# A minibinder for S-adenosylmethionine decarboxylase proenzyme

The target is the S-adenosylmethionine decarboxylase proenzyme of a Parcubacteria group bacterium, possibly a single domain of it.

Target sequence: MKKKDGKKIRGPKTVFGYHTVLDCYGCDHKAVDSMEICYKYLDDMTALLKMHKQTQPFVVYTDPVKYPDKAGISGWVPVVESGISIHTLTPTDFVSIDVYSCKKYRVEDVKEFTRKVFRPKEIEEKFFLRGEKYVHMSKDEAKKVMARKNRARSRG

The starting design is a helical minibinder of 64 residues that finds no dependable position on the target.

Starting sequence: VEEKKRRYRRELRRLIREFREKLPGHETAANFLAFILQLVPDPSEGQFPQIEKIIAEAEARLAQ

Modelled complex:
């Protein structure tokens, strides 16, 4: 099945954002257990998707003494377009990834880069269109702003 | 435990300086080390192995 090539979001917007969820199984253990690889993944993903970081990536290792079944790395990077997050579970070589953006991006680019970095045996993918009601509401607010501007110009 | 924390901070500061001086063009690696130094100023004992690993890998890259 071919995806639409060369087609970007055109015409009336019906959603605010595009949310890819990847749950990755059987990942490379060295990558799953590396804060630096997770940090670089977030940094490189923002560049790959041409998104604008608002901060540097944030990664933190869960203390396995306090939370032995949750050992792994959690990270995220806020971007102007929304955000990207990652969670790894070191004992099971599992990686959970969220890419949420109001800017359209190619899901296959996300998956290909994820395969390159984490080398999963299997990816469980979900995809959501989000914020339909917001798009409708924002059009109404734009009409109200223009109506107020027109009244202000014609005061009399 | 407190002496390890002081050692980690000292070693990370040195590594950041050396990466920036000796490995121009590897800015992301230096930025990662600076992030670690800034983010975990008081790491818990369960996090020490990851910090040791980060330091050892950075040392290895500088040594070639």
């Amino acid at each position: 099945m071919k995806k639409k090539d060369g087609k970007k979001i055109r015409g009336p917007k019906t959603v605010f954002g595009y949310h890819t969820v990847l749950d990755c199984y059987g990942c490379d253990h060295k990558a799953v257990d590396s804060m630096e690889i997770c940090y670089k993944y977030l940094d490189d993903m923002t560049a790959l998707l041409k998104m604008h970081k608002q901060t540097q990536p944030f990664v933190v290792y869960t203390d396995p003494v306090k939370y032995p079944d949750k050992a792994g790395i959690s990270g995220w990077v806020p971007v102007v377009e929304s955000g990207i997050s990652i969670h790894t579970l070191t004992p099971t070589d599992f990686v959970s990834i969220d890419v949420y953006s109001c800017k359209k991006y190619r899901v296959e680019d996300v998956k290909e880069f994820t395969r390159k970095v984490f080398r999963p045996k299997e990816i469980e993918e979900k995809f959501f269109l989000r914020g339909e009601k917001y798009v409708h509401m924002s059009k109404d607010e734009a009409k109200k702003v223009m109506a107020r501007k027109n009244r202000a110009r014609s005061r009399g | 435990v407190e002496e390890k924390k002081r050692r980690y901070r000292r070693e990370l500061r040195r590594l950041i300086r050396e990466f920036r001086e000796k490995l121009p063009g590897h800015e992301t690696a230096a930025n990662f080390l600076a992030f670690i130094l800034q983010l975990v100023p008081d790491p818990s004992e369960g996090q020490f192995p990851q910090i040791e690993k980060i330091i050892a890998e950075a040392e290895a890259r500088l040594a070639q």

Every structure and binding outcome described here is a computer prediction, not a measurement. Each candidate is made from the best design so far and compared with it, and mutations always refer to the binder.

## 1. S44->F

Predicted engagement of the target intensifies with S44->F. The mutation replaces a small polar residue in a binder loop with an aromatic ring. The phenylalanine makes no lasting contact with the target, so its contacts do not explain the gain. S44->F is carried forward.

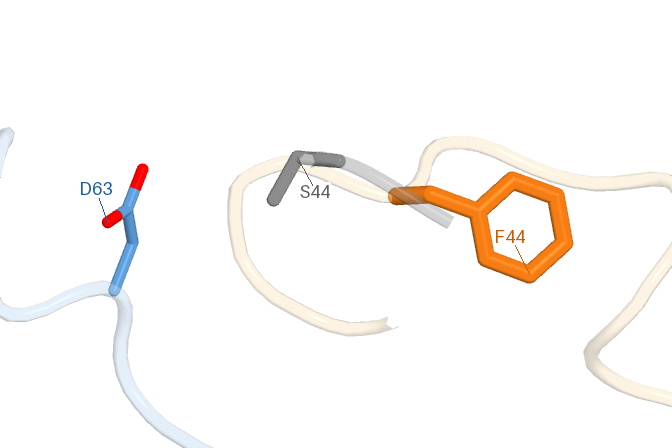
S44->F is shown near target D63, with the old side chain gray, the new one orange and target residues blue. Here and below, any dashes link polar atoms that lie close in one sampled model; the text goes by what most predictions agree on, which may be fewer bonds.

## 2. F32->H + F35->M

The F32->H + F35->M candidate is predicted to bind far less tightly than the best design so far. Both phenylalanines lie on binder helix 2. F32 rests against M35, E36 and Y39 of a target helix, while F35 spans target Y39, Q56, F58 and V59. With both replaced, the binder has no reliable placement. The rings may anchor it, but this candidate cannot separate their roles.

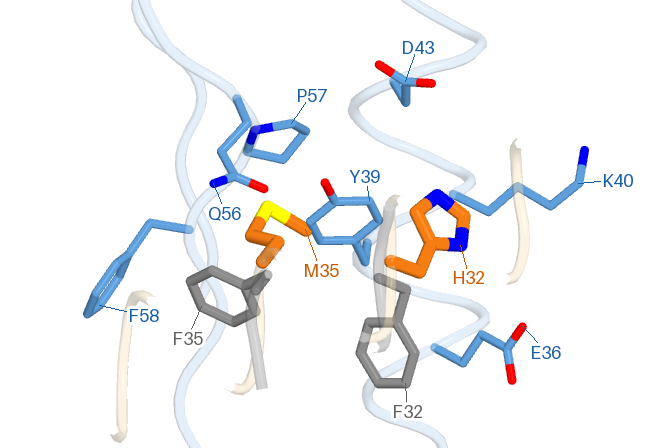
F32->H + F35->M is laid onto the earlier design's pose, beside target E36, Y39, Q56 and F58.

## 3. F32->L

If F32->L is introduced, binding is expected to weaken. Leucine is still hydrophobic, yet the binder again loses its defined position. The flat ring of F32 probably covers target M35, E36 and Y39 in a way that a branched chain cannot. F32 stays.

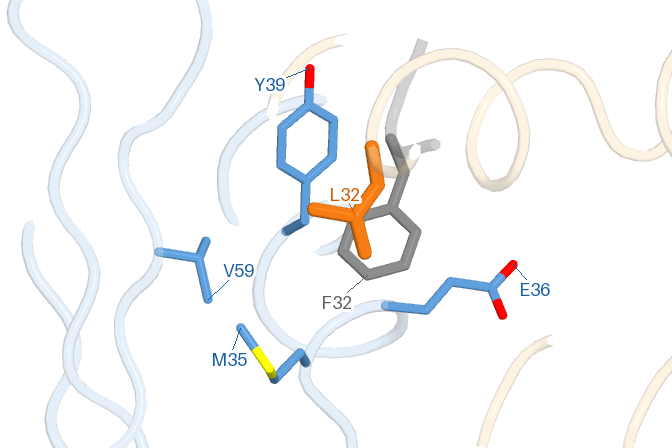
F32->L is shown with target M35, E36, Y39 and V59.

## 4. F35->H

With F35->H, predicted binding goes up. Histidine keeps the phenylalanine's contacts with target Y39, F58 and V59, gives up Q56, and adds a hydrogen bond to the backbone of V59. Binder T28 also comes to rest on target D43, and binder N31 on target Y39. A compact polar ring seems to suit a spot where aromatic side chains flank an available strand backbone. F35->H is kept.

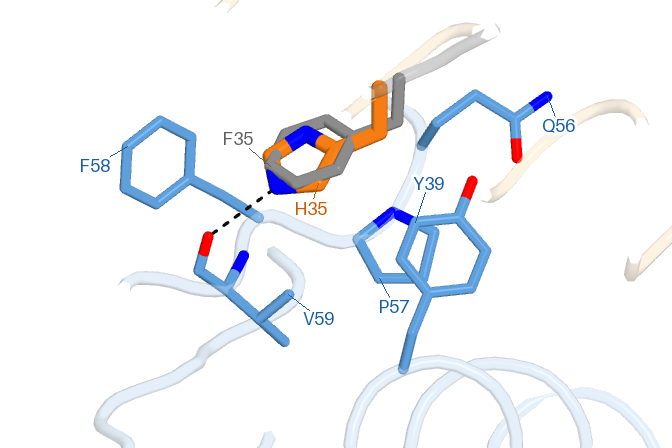
F35->H is shown with target Y39, Q56, F58 and V59.

## 5. H35->Y

Modelled engagement wanes with H35->Y. Tyrosine retains the histidine's contacts, including the hydrogen bond to the target V59 backbone, and also reaches target Q56. However, binder N31 loses contact with target Y39, and binder L39 with target F58. The larger ring may push its neighbours away, and the hydrogen bond alone is evidently not enough. H35 stays.

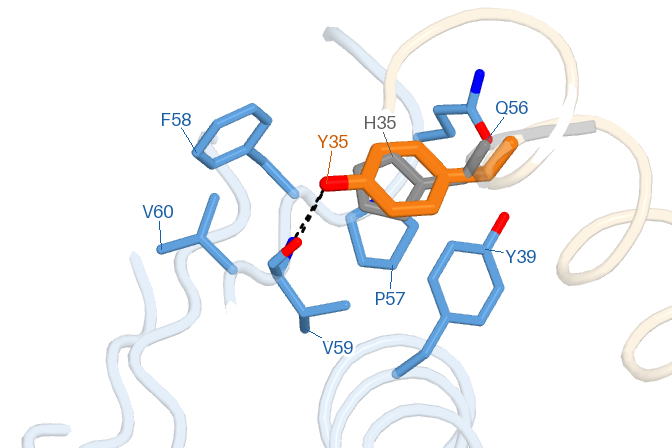
H35->Y is shown with target Y39, Q56, F58 and V59.

## 6. L39->Q

The L39->Q candidate is computed to bind about as tightly as the best design so far. On binder helix 2, leucine's nonpolar contact with target F58 gives way to a hydrogen bond from glutamine to the target V59 backbone. The two interactions appear to be of similar worth, and the mutation is not adopted on its own.

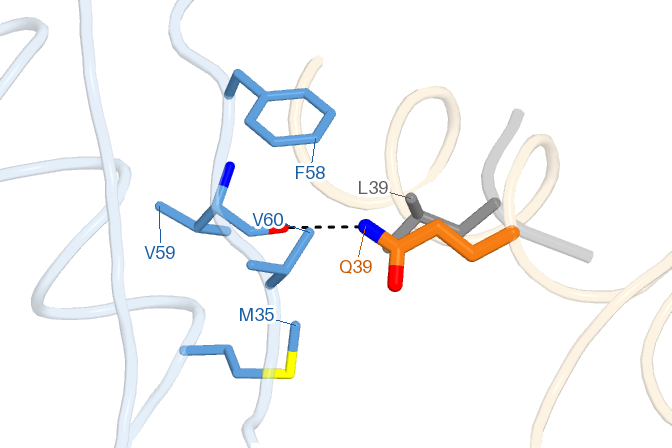
L39->Q is shown with target M35, F58, V59 and V60.

## 7. L39->Q + P43->A

If L39->Q + P43->A is introduced, binding is predicted to improve. Q39 again trades target F58 for the V59 backbone, while binder H35 loses its close packing with V59. Neither proline nor alanine at binder loop position 43 holds a contact with the target.

Since L39->Q alone changes little, the gain points to P43->A, by itself or together with the glutamine. Removing proline's constraint may let the loop settle differently, though the contacts do not show this. Both mutations are carried forward.

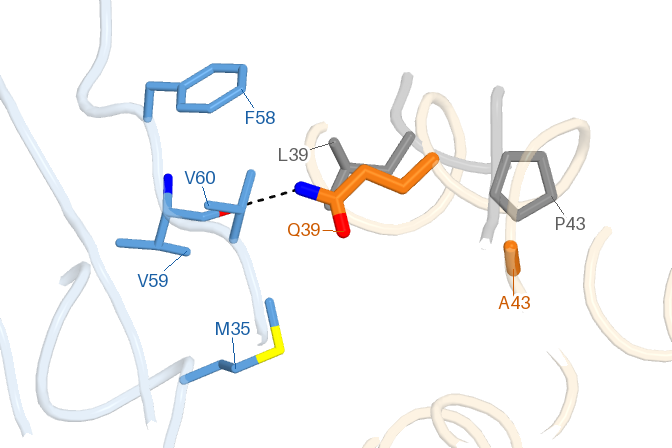
L39->Q + P43->A is shown with target M35, F58, V59 and V60.

## 8. F44->S

For F44->S, predicted binding goes up. By this stage, binder F44 lies against target Y61 and D63. Restoring serine replaces those contacts with a hydrogen bond to D63, in a target loop. Binder helix 3 gains too: Q47 bonds to the backbone of target Y61 and touches D63, and Q50 bonds to the backbone of target D33.

A small hydroxyl is a natural partner for aspartate and may leave room for the helix to approach. F44->S is kept. Its reversal of the first mutation suggests that a residue's value depends on the surrounding design.

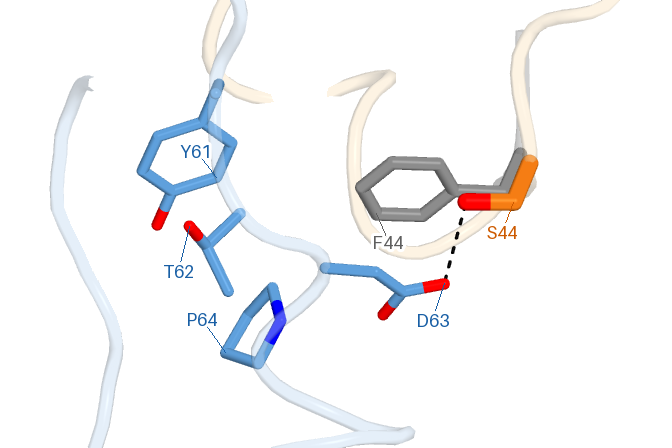
F44->S is shown with target Y61, T62, D63 and P64.

## 9. F32->Y

Predicted engagement wanes with F32->Y. The ring still covers target M35, E36 and Y39, and a hydrogen bond to the E36 backbone appears. Three other contacts vanish: binder T28 with target K40, binder I36 with target M35, and binder Q50 with the target D33 backbone. Accommodating the hydroxyl probably shifts the binder at a cost greater than the new bond repays. F32 stays.

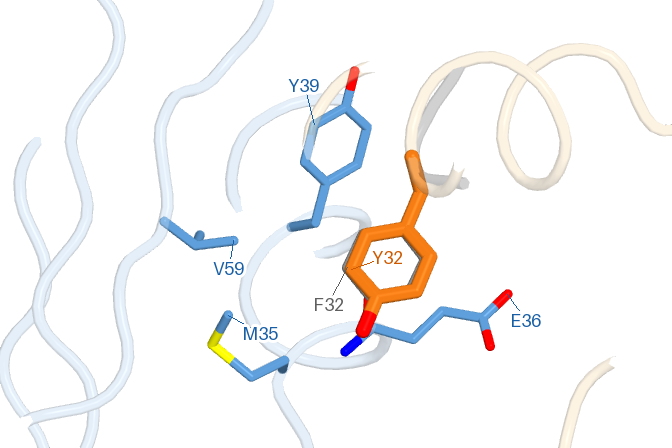
F32->Y is shown with target M35, E36, Y39 and V59.

## 10. R61->K

The R61->K candidate is expected to bind about as tightly as the best design so far. From binder helix 3, either residue forms a salt bridge with target E36, so the positive charge seems to matter more than the group carrying it. R61 is retained.

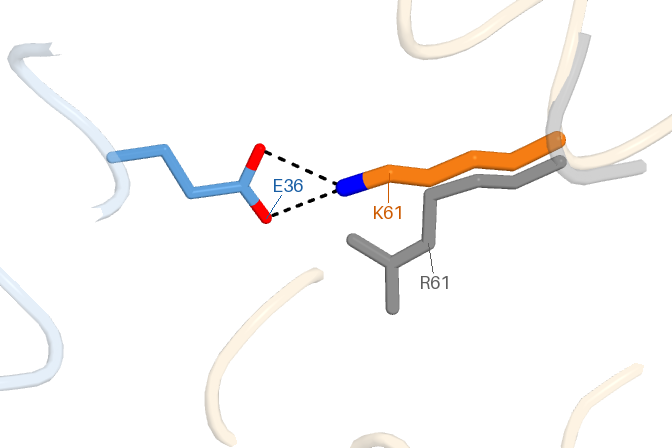
R61->K is shown with target E36.

## 11. F32->L

If F32->L is introduced into the current design, predicted binding weakens greatly. This time the binder keeps a defined position, and leucine touches target E36 and Y39 but misses M35. Binder Q50 also loses its bond to the target D33 backbone. The ring's reach toward the methionine looks important, so far as these contacts show, and F32 stays.

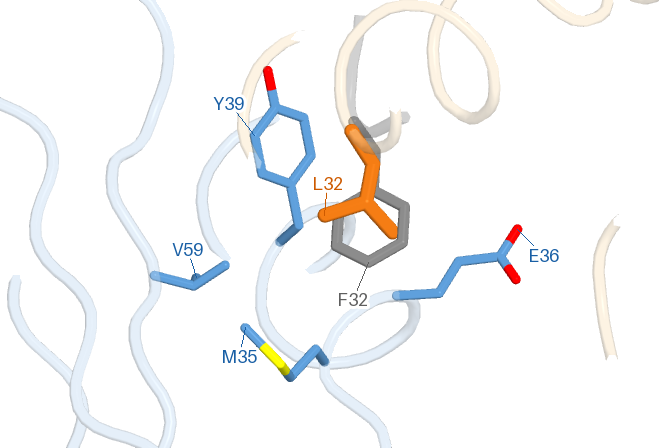
F32->L is shown with target M35, E36, Y39 and V59.

## 12. F32->D

With F32->D, computed binding goes down sharply, and the binder can no longer be placed with any certainty. Aspartate removes the broad surface that covers target M35 and Y39, and would bring a negative charge close to target E36. Both effects plausibly contribute. The mutation is dropped.

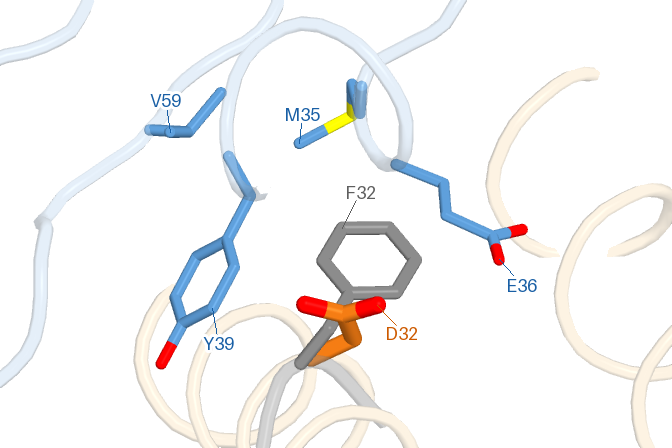
F32->D is shown with target M35, E36, Y39 and V59.

## 13. N31->H + F32->L

Modelled engagement falls steeply with N31->H + F32->L. On binder helix 2, N31 only grazes target Y39 and Q56, whereas histidine settles against Q56. L32 again misses target M35, and binder T28 loses target K40. F32->L alone already causes a large loss, so N31->H offers no rescue, although its own effect is unknown. Neither is kept.

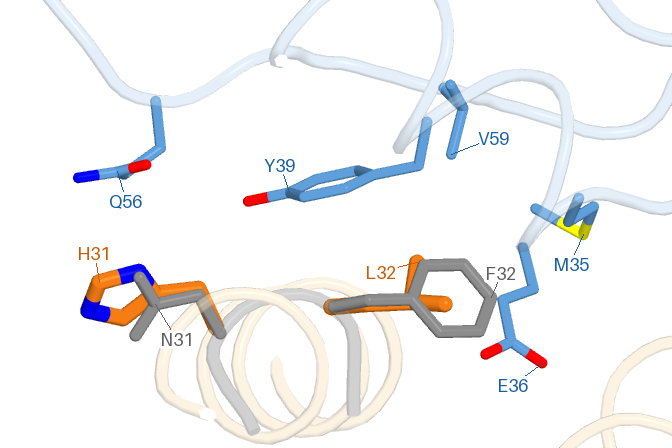
N31->H + F32->L is shown with target M35, E36, Y39 and Q56.

## 14. I54->Y

The I54->Y candidate is predicted to bind less tightly than the best design so far. I54, on binder helix 3, leans on target M35. Tyrosine keeps that contact and adds a hydrogen bond to the methionine's backbone, but binder Q50 loses its bonds to both the backbone and side chain of target D33. The bulkier residue may pry this part of the helix away. I54 stays.

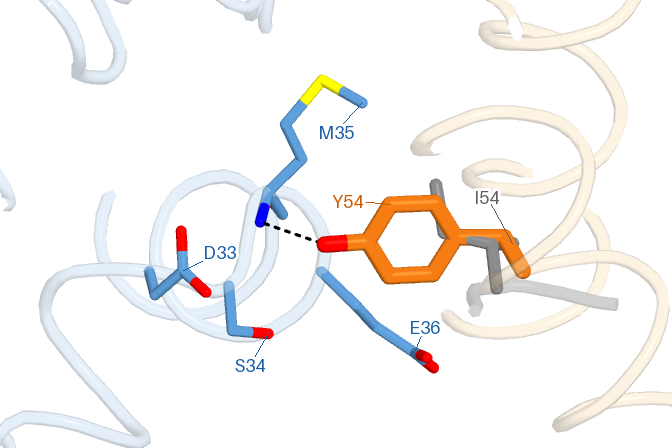
I54->Y is shown with target D33, S34, M35 and E36.

## 15. A29->S + K53->M

If A29->S + K53->M is introduced, binding is expected to weaken. On binder helix 2, alanine only brushes target E36, while serine hydrogen-bonds to E36 and K40. On helix 3, lysine's salt bridge and backbone hydrogen bond with target D33 shrink to a faint methionine contact. Binder R61 also comes near the like-charged target K40. The lost charge pair is a plausible cause, but neither mutation is tested alone. Both are dropped.

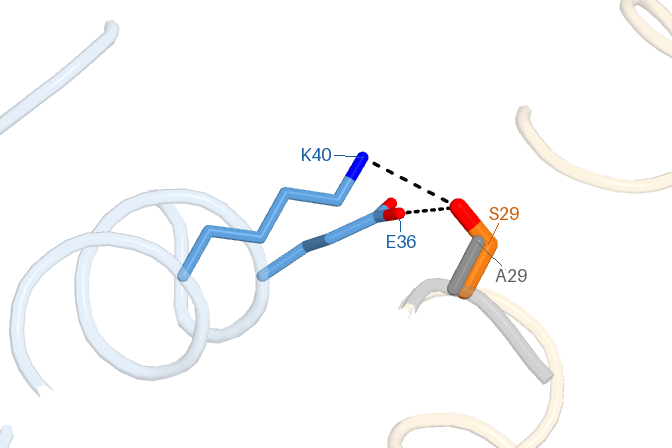
A29->S is shown with target E36 and K40.

## 16. F32->V

For F32->V, predicted binding goes down by a wide margin. Like leucine, valine touches target E36 and Y39 without reaching M35. Binder H35 regains its packing with target V59, but binder T28 loses its hydrogen bond to target D43. A short branched chain apparently cannot fill the ring's place, and F32 stays.

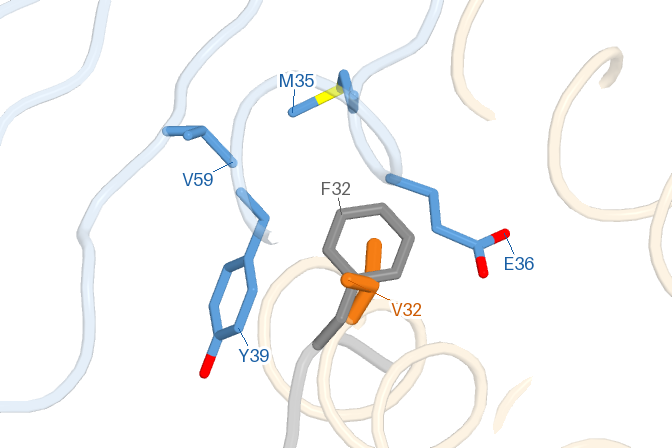
F32->V is shown with target M35, E36, Y39 and V59.

## The final design

The best design overall is candidate 8, which carries F35->H + L39->Q + P43->A, with position 44 back at its original serine. It is predicted to bind far better than the starting design, through a confidently modelled interface.

Final sequence: VEEKKRRYRRELRRLIREFREKLPGHETAANFLAHILQQVPDASEGQFPQIEKIIAEAEARLAQ

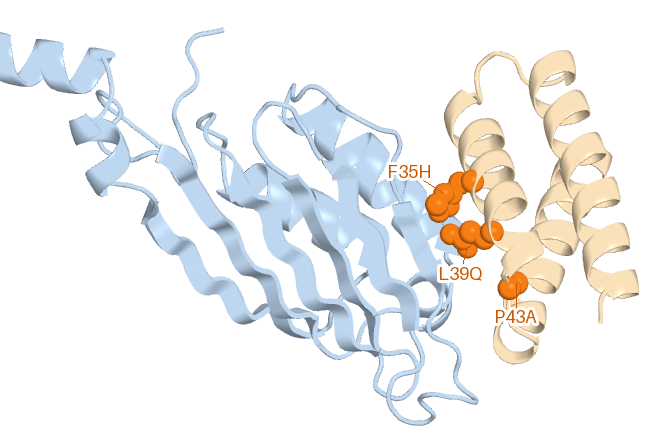
The whole final complex is shown with the target pale blue, the binder pale orange and side chains that differ from the start as orange spheres.

## What this target wants

The predictions favor phenylalanine at binder position 32, covering target M35, E36 and Y39. Aliphatic, acidic and hydroxyl-bearing replacements all fare worse. At binder position 35 they favor histidine over the larger rings, lying against target Y39 and F58 and bonding to the V59 backbone. Binder Q39 bonds to that same backbone, and pays off when alanine replaces proline at binder position 43.

Around this core, binder I36 and I54 give target M35 nonpolar partners, while polar residues meet the target's acids. Binder T28 pairs with target D43, binder S44 and Q47 with target D63, and binder Q50 and K53 with target D33. Either arginine or lysine at binder position 61 serves target E36. Of these supporting residues, T28, I36, Q47 and Q50 are known only from their modelled contacts.

The predictions discourage extra bulk at binder positions 35 and 54, and at 44 once the rest of the interface is in place. A new hydrogen bond is a poor bargain here when it comes at the expense of neighbouring contacts.